# Side-chain requirements of a minibinder for a YbhB/YbcL family protein

The starting design is a 79-residue minibinder that lays two helices across a largely loop-built surface of its target, a YbhB/YbcL family Raf kinase inhibitor-like protein from Alphaproteobacteria. All structures and outcomes here are model predictions, not experimental results.

Target sequence: MAFTLESPAFGNGQTIPEPYVRNGGNLSPPLRWKDAPAGTRSFLLVVEDPDAPRGLFRHWAVYDIAAGRDRLPEGTAGPESFSQGVNDFGNAHYDGPQPPKGHGVHHYHFRLSALDVETLETGGETGIADLLAHAGPHTIATADLVGTYESR

Starting binder: GKSEAEKREERIERLKYDLEMLSQFNQIRLANIARLEARLSDSEEAARIRKRIAITKRNYDLDLEVYKKKKAQLEEALQ

The predicted pose of the binder on its target:
Amino acid sequence: MAFTLESPAFGNGQTIPEPYVRNGGNLSPPLRWKDAPAGTRSFLLVVEDPDAPRGLFRHWAVYDIAAGRDRLPEGTAGPESFSQGVNDFGNAHYDGPQPPKGHGVHHYHFRLSALDVETLETGGETGIADLLAHAGPHTIATADLVGTYESR
Amino acid sequence: GKSEAEKREERIERLKYDLEMLSQFNQIRLANIARLEARLSDSEEAARIRKRIAITKRNYDLDLEVYKKKKAQLEEALQ
Repeated sequence: MAFTLESPAFGNGQTIPEPYVRNGGNLSPPLRWKDAPAGTRSFLLVVEDPDAPRGLFRHWAVYDIAAGRDRLPEGTAGPESFSQGVNDFGNAHYDGPQPPKGHGVHHYHFRLSALDVETLETGGETGIADLLAHAGPHTIATADLVGTYESR
Repeated sequence: GKSEAEKREERIERLKYDLEMLSQFNQIRLANIARLEARLSDSEEAARIRKRIAITKRNYDLDLEVYKKKKAQLEEALQ
């Protein structure tokens, strides 16, 4: 039984549909997971693009996700329901793919970390790189889903 | 394999696309900073807004440095 992350909207390695692209609908895609390890007390979700010019662009983070949850909805709600990191555009929400035309296929890594703490205690308004640094010592498992997108 | 001329052409095209993407990121960041600065009004909200501006400016500066390096590389490659 493996800790797995999937989306009902796209398969691993498949194209991210237009509702979830920044210049389309800009909604976060629905996500589901199962078989988190024993000892999980919260989750951190991060979305990254390693194909960006600086080598990594961080699109989204949701942290302090309760251990009893097994999904995030399409269009994940704001801070009243979920704590969200400040993405690399400066927004505390999802911003989807928008690679330039002709830049080729970009790979968007959705990574779910199972953590052995209930909260990351970051104080709010935290950049995603800092969230990952706080989560590192507490991470007991990860699950990955890759979506692709190319602007034509 | 590819000729030296084909390799040079591919490098030039990659640099042009990278510069376009970096410019796009920083245009979005400048718009976000302006929106956030327009909302500085409450001492508690102001502190939260300033922290978000600082994060955004840090990423702006990082991508500006990469932009300058790639711009210089493109100018050299075109000579």

On the binder's first helix, Met21 rests against target Pro53, Pro100 and His106, while Phe25, Ile28 and Arg29 gather around target Phe89. The second helix runs past target Glu125, Val86 and Arg54. Each variant is built on, and compared with, the best design so far, called the template.

## 1. Leu62Met

Predicted binding after Leu62Met remains comparable. Both hydrophobic side chains lie against target Arg54 from the second helix, and the more flexible methionine adds no contact. The template keeps leucine.

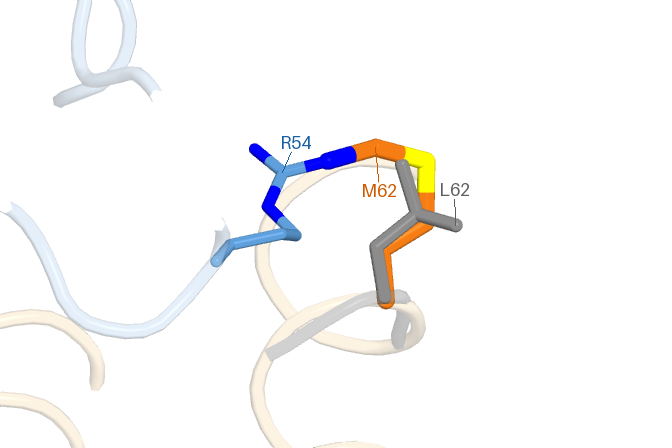
Leu62Met beside target Arg54, with the old side chain gray, the new one orange and target residues blue. Here and below, any dashes link polar atoms that lie close in one sampled model; a bond that most other predictions lack is treated as absent in the text.

## 2. Arg29Trp and Ile55Leu

For Arg29Trp with Ile55Leu, the computed result is far weaker binding. In the template, Arg29 touches target Phe89 and hydrogen-bonds to the Asp88 backbone, while Ile55 meets target Val86. The variant cannot be placed reliably; tryptophan may be too bulky, but neither mutation is tested alone.

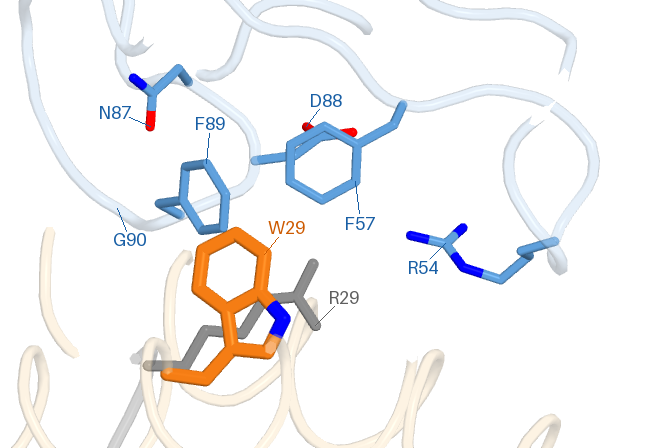
Arg29Trp, overlaid on the template's pose, near target Arg54, Asp88 and Phe89.

## 3. Arg29Asn and Arg52His

Following Arg29Asn and Arg52His, the binder is expected to bind much less tightly. Binder Arg52 ordinarily lies across target Val86 and Gly90 and forms a salt bridge with Glu125. Both replacements shorten long, charged side chains, but without a dependable pose their effects cannot be traced.

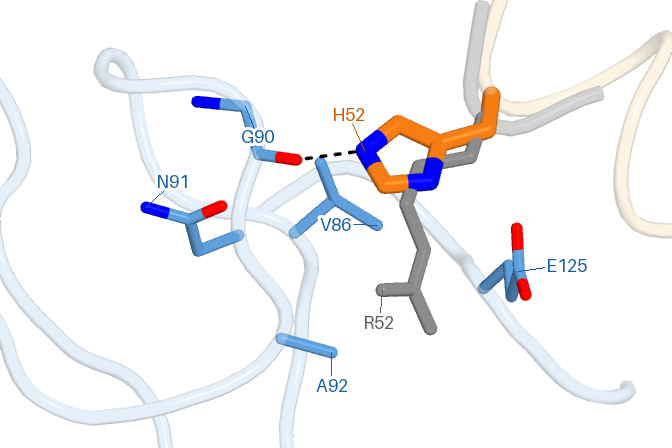
Arg52His among target Val86, Gly90 and Glu125.

## 4. Arg29Tyr and Ile55Gln

With Arg29Tyr and Ile55Gln, modelled affinity is lowered. Tyrosine retains target Phe89 but gives up the hydrogen bond to the Asp88 backbone. Glutamine keeps target Val86 and bonds to the Glu125 backbone, while binder Arg52 leaves Val86. Either mutation could be responsible.

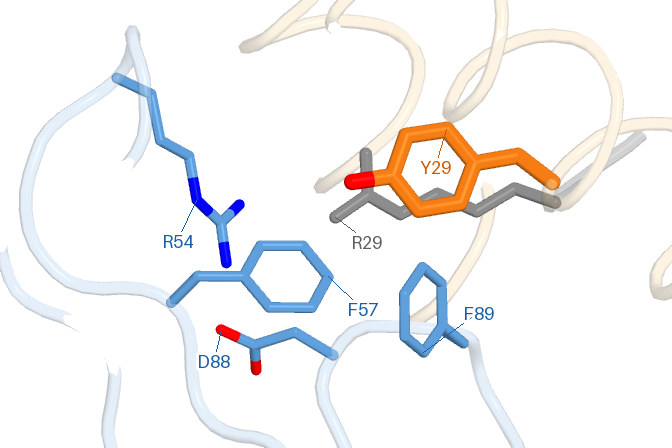
Arg29Tyr near target Arg54, Asp88 and Phe89.

## 5. Met21Phe and Asn32Asp

The variant carrying Met21Phe and Asn32Asp is predicted to be much the weaker binder, and no credible complex emerges. A rigid ring replaces the methionine lodged among target Pro53, Pro100 and His106. Aspartate, meanwhile, lacks the amide donor that may underlie Asn32's bond to the target's Phe89 backbone.

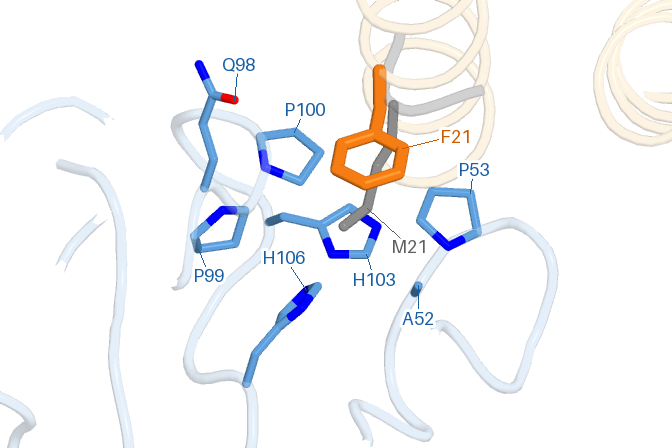
Met21Phe among target Pro53, Pro100 and His106.

## 6. Arg29Ile

Predicted binding after Arg29Ile improves greatly. Isoleucine keeps the contact with target Phe89 and removes a positive charge close to target Arg54, at the price of the Asp88 backbone bond. Binder Met21 and Phe25 also reach target Ala52 and Gln98, respectively, although a few contacts elsewhere lapse.

Relief of repulsion probably helps, but the earlier pairs also removed this charge, so isoleucine's size and shape may matter too. This variant becomes the template.

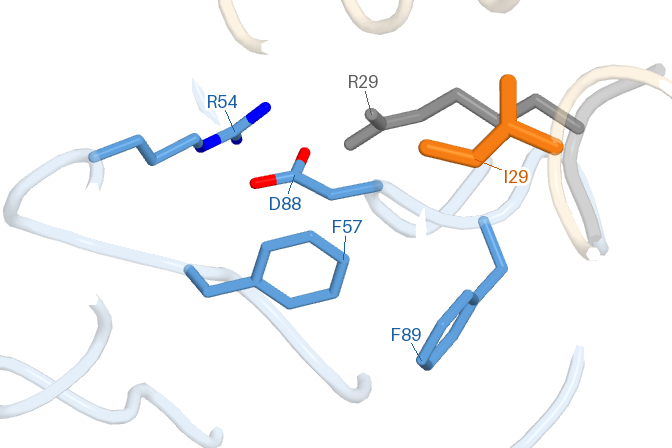
Arg29Ile near target Arg54, Phe57, Asp88 and Phe89.

## 7. Asn59Gln

For Asn59Gln, computed binding is essentially unaltered. The longer amide preserves both the hydrogen bond to target Arg54 and the contact with Asp88, and binder Ile55 now touches target Glu125. The template is unchanged.

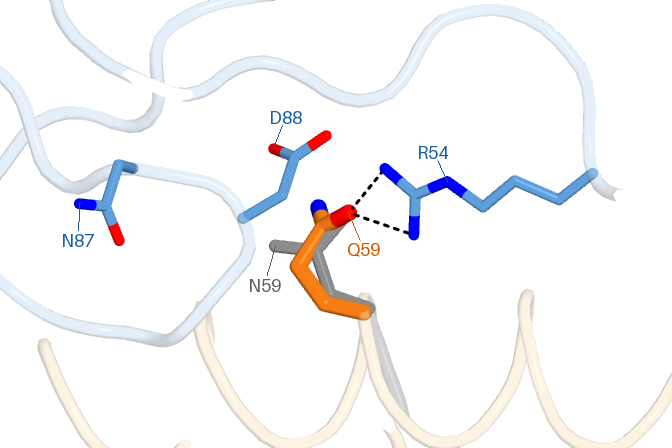
Asn59Gln beside target Arg54 and Asp88.

## 8. Ile55Leu and Asn59Pro

Following Ile55Leu and Asn59Pro, the binder is expected to bind less tightly. Leucine stays on target Val86 and Thr126, exchanging Gly127 for Glu125. Proline loses the bond to target Arg54 and may distort the second helix. These plausible costs accompany a new salt bridge between binder Arg58 and target Asp130, which evidently does not compensate.

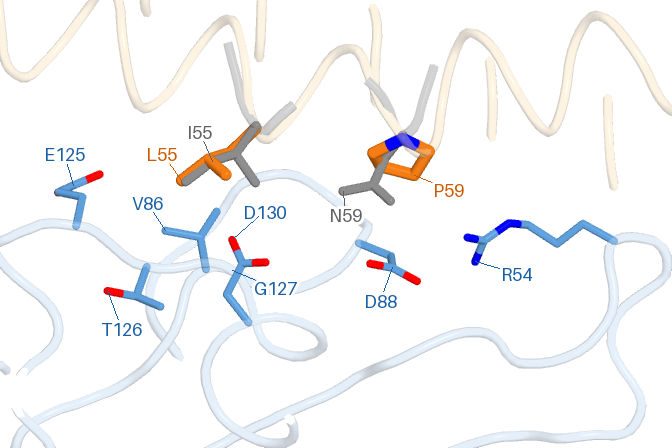
Ile55Leu and Asn59Pro near target Arg54, Val86, Asp88 and Glu125.

## 9. Phe25Gln

With Phe25Gln, modelled affinity falls sharply. The binder's phenyl ring contacts target Phe57, Phe89 and Gln98, whereas glutamine retains only Phe57. A flexible, polar side chain appears to be a poor substitute in this aromatic cluster.

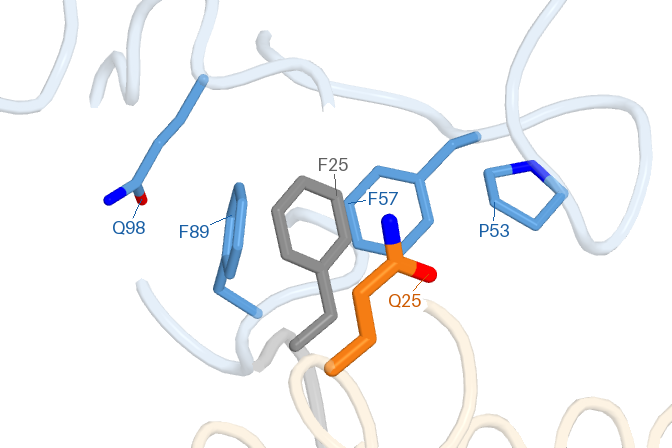
Phe25Gln among target Phe57, Phe89 and Gln98.

## 10. Tyr17Thr and Asn59Gln

The variant combining Tyr17Thr and Asn59Gln is predicted to be the stronger binder. Tyrosine lay against target Gly102 and His103, which threonine only grazes; glutamine maintains the contacts with target Arg54 and Asp88. Since Asn59Gln alone was neutral, Tyr17Thr is the likelier contributor, though the contacts do not show why. Both mutations enter the template.

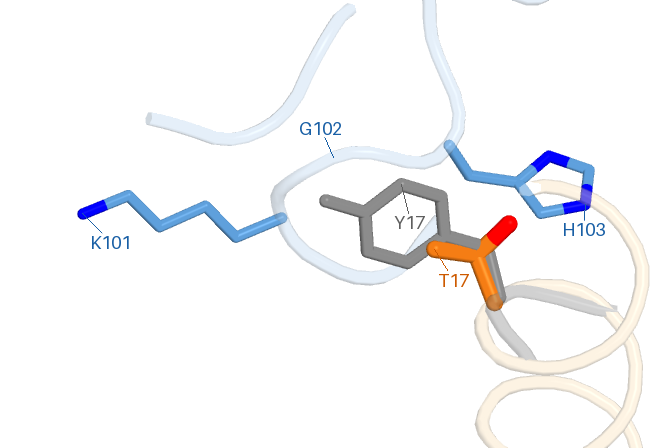
Tyr17Thr beside target Lys101, Gly102 and His103.

## 11. Ile28Glu and Thr56Gln

Predicted binding after Ile28Glu and Thr56Gln deteriorates severely, leaving the pose uncertain. The first mutation puts a charge where isoleucine met target Arg22 and Phe89; the second lengthens a side chain already touching target Gly90. Either burial of charge or crowding could account for the result.

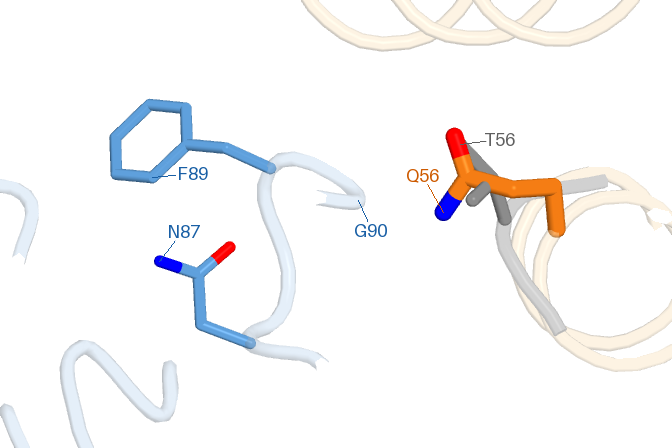
Thr56Gln near target Asn87, Phe89 and Gly90.

## 12. Met21Phe

For Met21Phe alone, computed binding is far weaker. Methionine reaches target Ala52, Pro53, Pro99, Pro100, His103 and His106, but phenylalanine keeps only Pro53 and Pro100. Binder Glu20 and Ile28 also lose their contacts, suggesting that the ring fits the recess poorly and shifts the first helix.

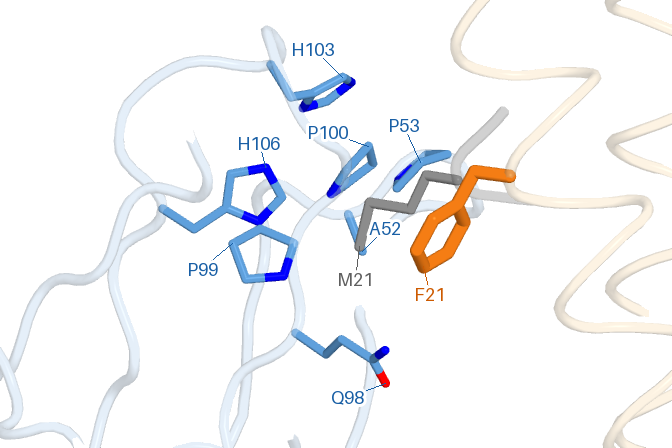
Met21Phe near target Ala52, Pro53, Pro100, His103 and His106.

## 13. Arg48Ala

Following Arg48Ala, the binder is expected to bind more tightly. Arginine formed a salt bridge with target Glu125, which alanine scarcely reaches, so the contacts do not explain the gain. Possibly the bridge is redundant, with binder Lys51 and Arg52 nearby. The mutation is carried forward.

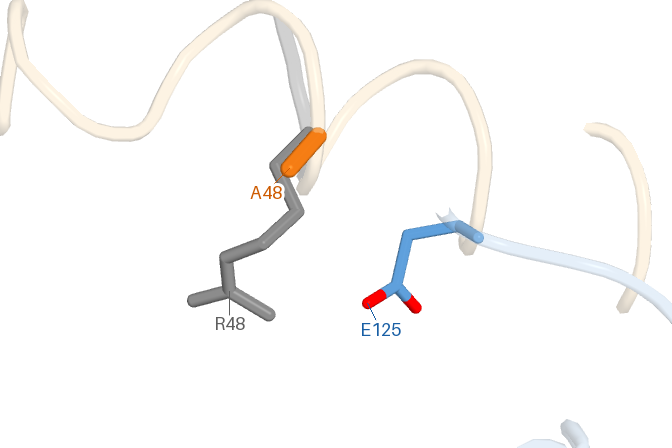
Arg48Ala beside target Glu125.

## 14. Thr17Ala and Phe25Tyr

With Thr17Ala and Phe25Tyr, modelled affinity is neither appreciably raised nor lowered. Alanine settles against target His103, which threonine only brushed. Tyrosine preserves the ring's contacts with target Phe57, Phe89 and Gln98 and adds a hydrogen bond to the Gln98 backbone. Neither mutation is retained.

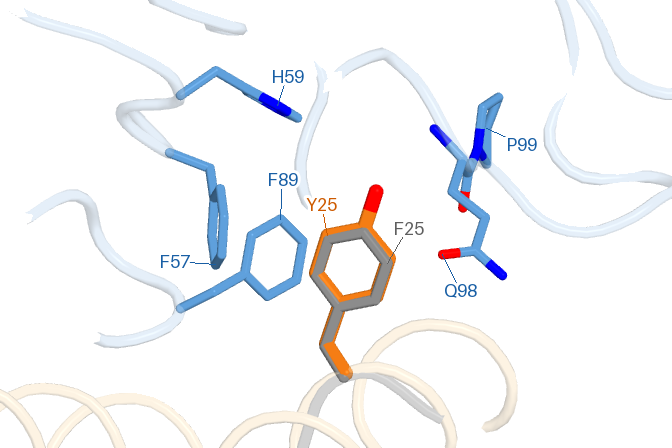
Phe25Tyr among target Phe57, Phe89 and Gln98.

## 15. Ile29Val and Gln59Glu

The variant with Ile29Val and Gln59Glu is predicted to be by far the weaker binder. The shorter valine all but loses target Phe89. Glutamate forms a salt bridge with target Arg54 but brings negative charge close to Asp88. Lost packing and new repulsion may both contribute.

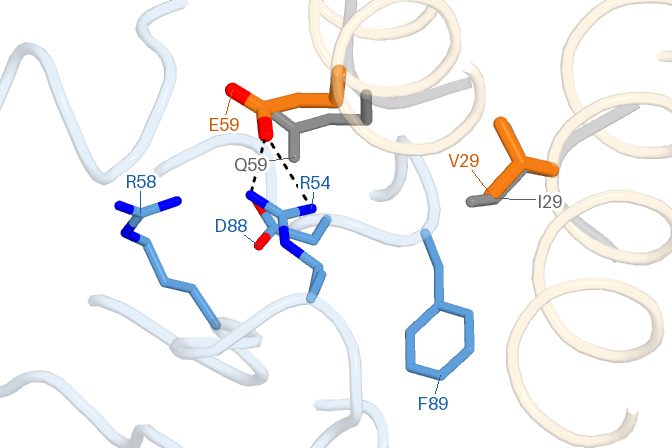
Ile29Val and Gln59Glu near target Arg54, Asp88 and Phe89.

## 16. Arg52Ala

Predicted binding after Arg52Ala deteriorates. The salt bridge to target Glu125 disappears, little contact with Val86 remains, and binder Lys51 and Ile55 no longer rest on Glu125. Unlike Arg48, this arginine seems to hold the target loop against the second helix.

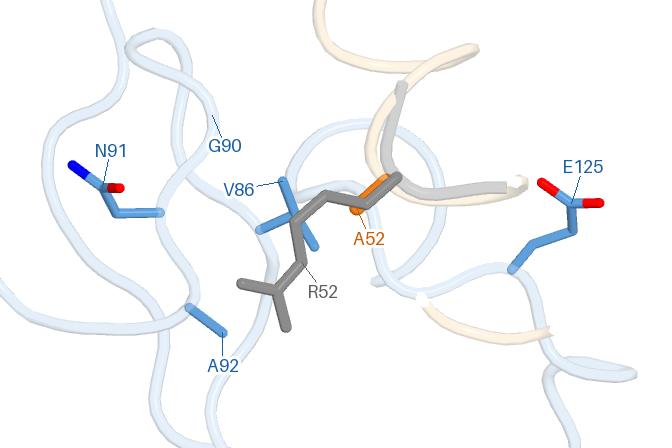
Arg52Ala near target Val86, Gly90 and Glu125.

## 17. Asp18Glu and Ile28Ala

For Asp18Glu with Ile28Ala, computed binding is weaker. The longer acid still touches target Pro53 but loses the hydrogen bond to His103. Alanine keeps target Phe89 but falls short of Arg22. Each mutation removes an interaction, and their costs cannot be separated.

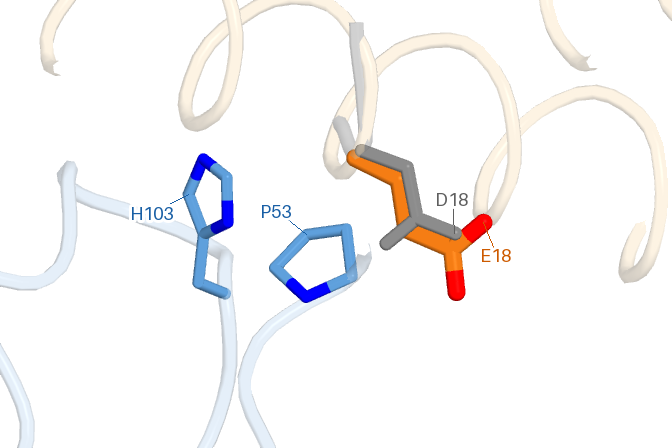
Asp18Glu beside target Pro53 and His103.

## 18. Met21Thr

Following Met21Thr, the binder is expected to bind less tightly. Threonine retains target Pro53 and Pro100 but misses Ala52, His103 and His106. Together with the phenylalanine result, this suggests that the recess needs both the length and the flexibility of methionine.

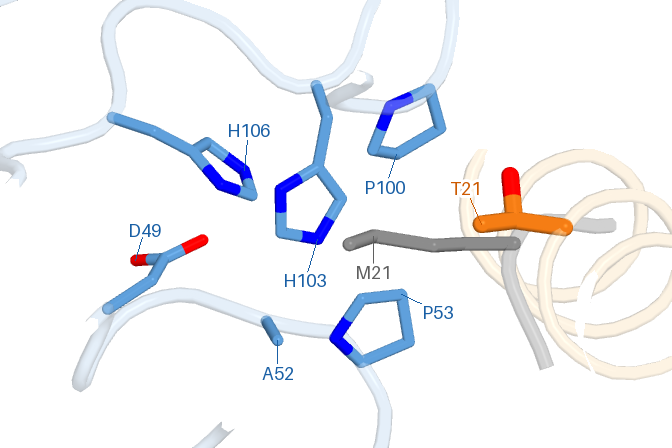
Met21Thr among target Ala52, Pro53, Pro100, His103 and His106.

## 19. Phe25Tyr

With Phe25Tyr alone, modelled affinity is about the same. The ring again contacts target Phe57, Phe89 and Gln98, and the added bond to the Gln98 backbone may merely repay the cost of desolvating a hydroxyl. The template keeps phenylalanine.

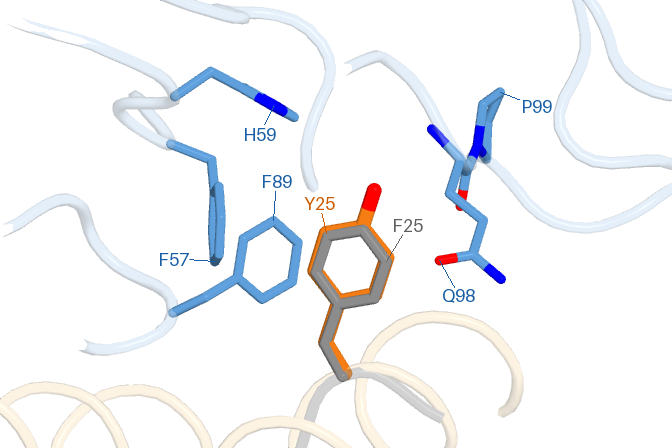
Phe25Tyr near target Phe57, His59, Phe89 and Gln98.

## The final design and the target's preferences

The best design carries Tyr17Thr, Arg29Ile, Arg48Ala and Asn59Gln. Its interface is modelled with confidence, and its predicted binding is far stronger than that of the starting design.

Final binder: GKSEAEKREERIERLKTDLEMLSQFNQIILANIARLEARLSDSEEAAAIRKRIAITKRQYDLDLEVYKKKKAQLEEALQ

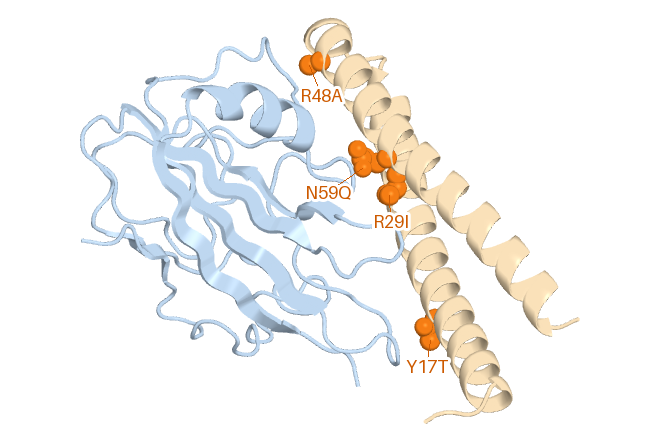
The final complex, with the target pale blue, the binder pale orange and side chains that differ from the start as orange spheres.

On the binder's first helix, the predictions favor a closely fitted hydrophobic core: flexible methionine at 21 between target Pro53 and Pro100, phenylalanine or tyrosine at 25 against target Phe57 and Phe89, and isoleucine at 29 on Phe89. Binder Asp18, Ile28 and Asn32 appear worth keeping, although they were changed only in pairs.

On the second helix, they favor arginine at 52 for target Glu125 and a neutral amide at 59 between target Arg54 and Asp88. Small residues suffice at peripheral binder positions 17 and 48.

The predictions argue against a rigid ring or short side chain at binder position 21, loss of the ring at 25, and positive charge at 29 beside target Arg54. Less certainly, they disfavor proline or an acid at 59.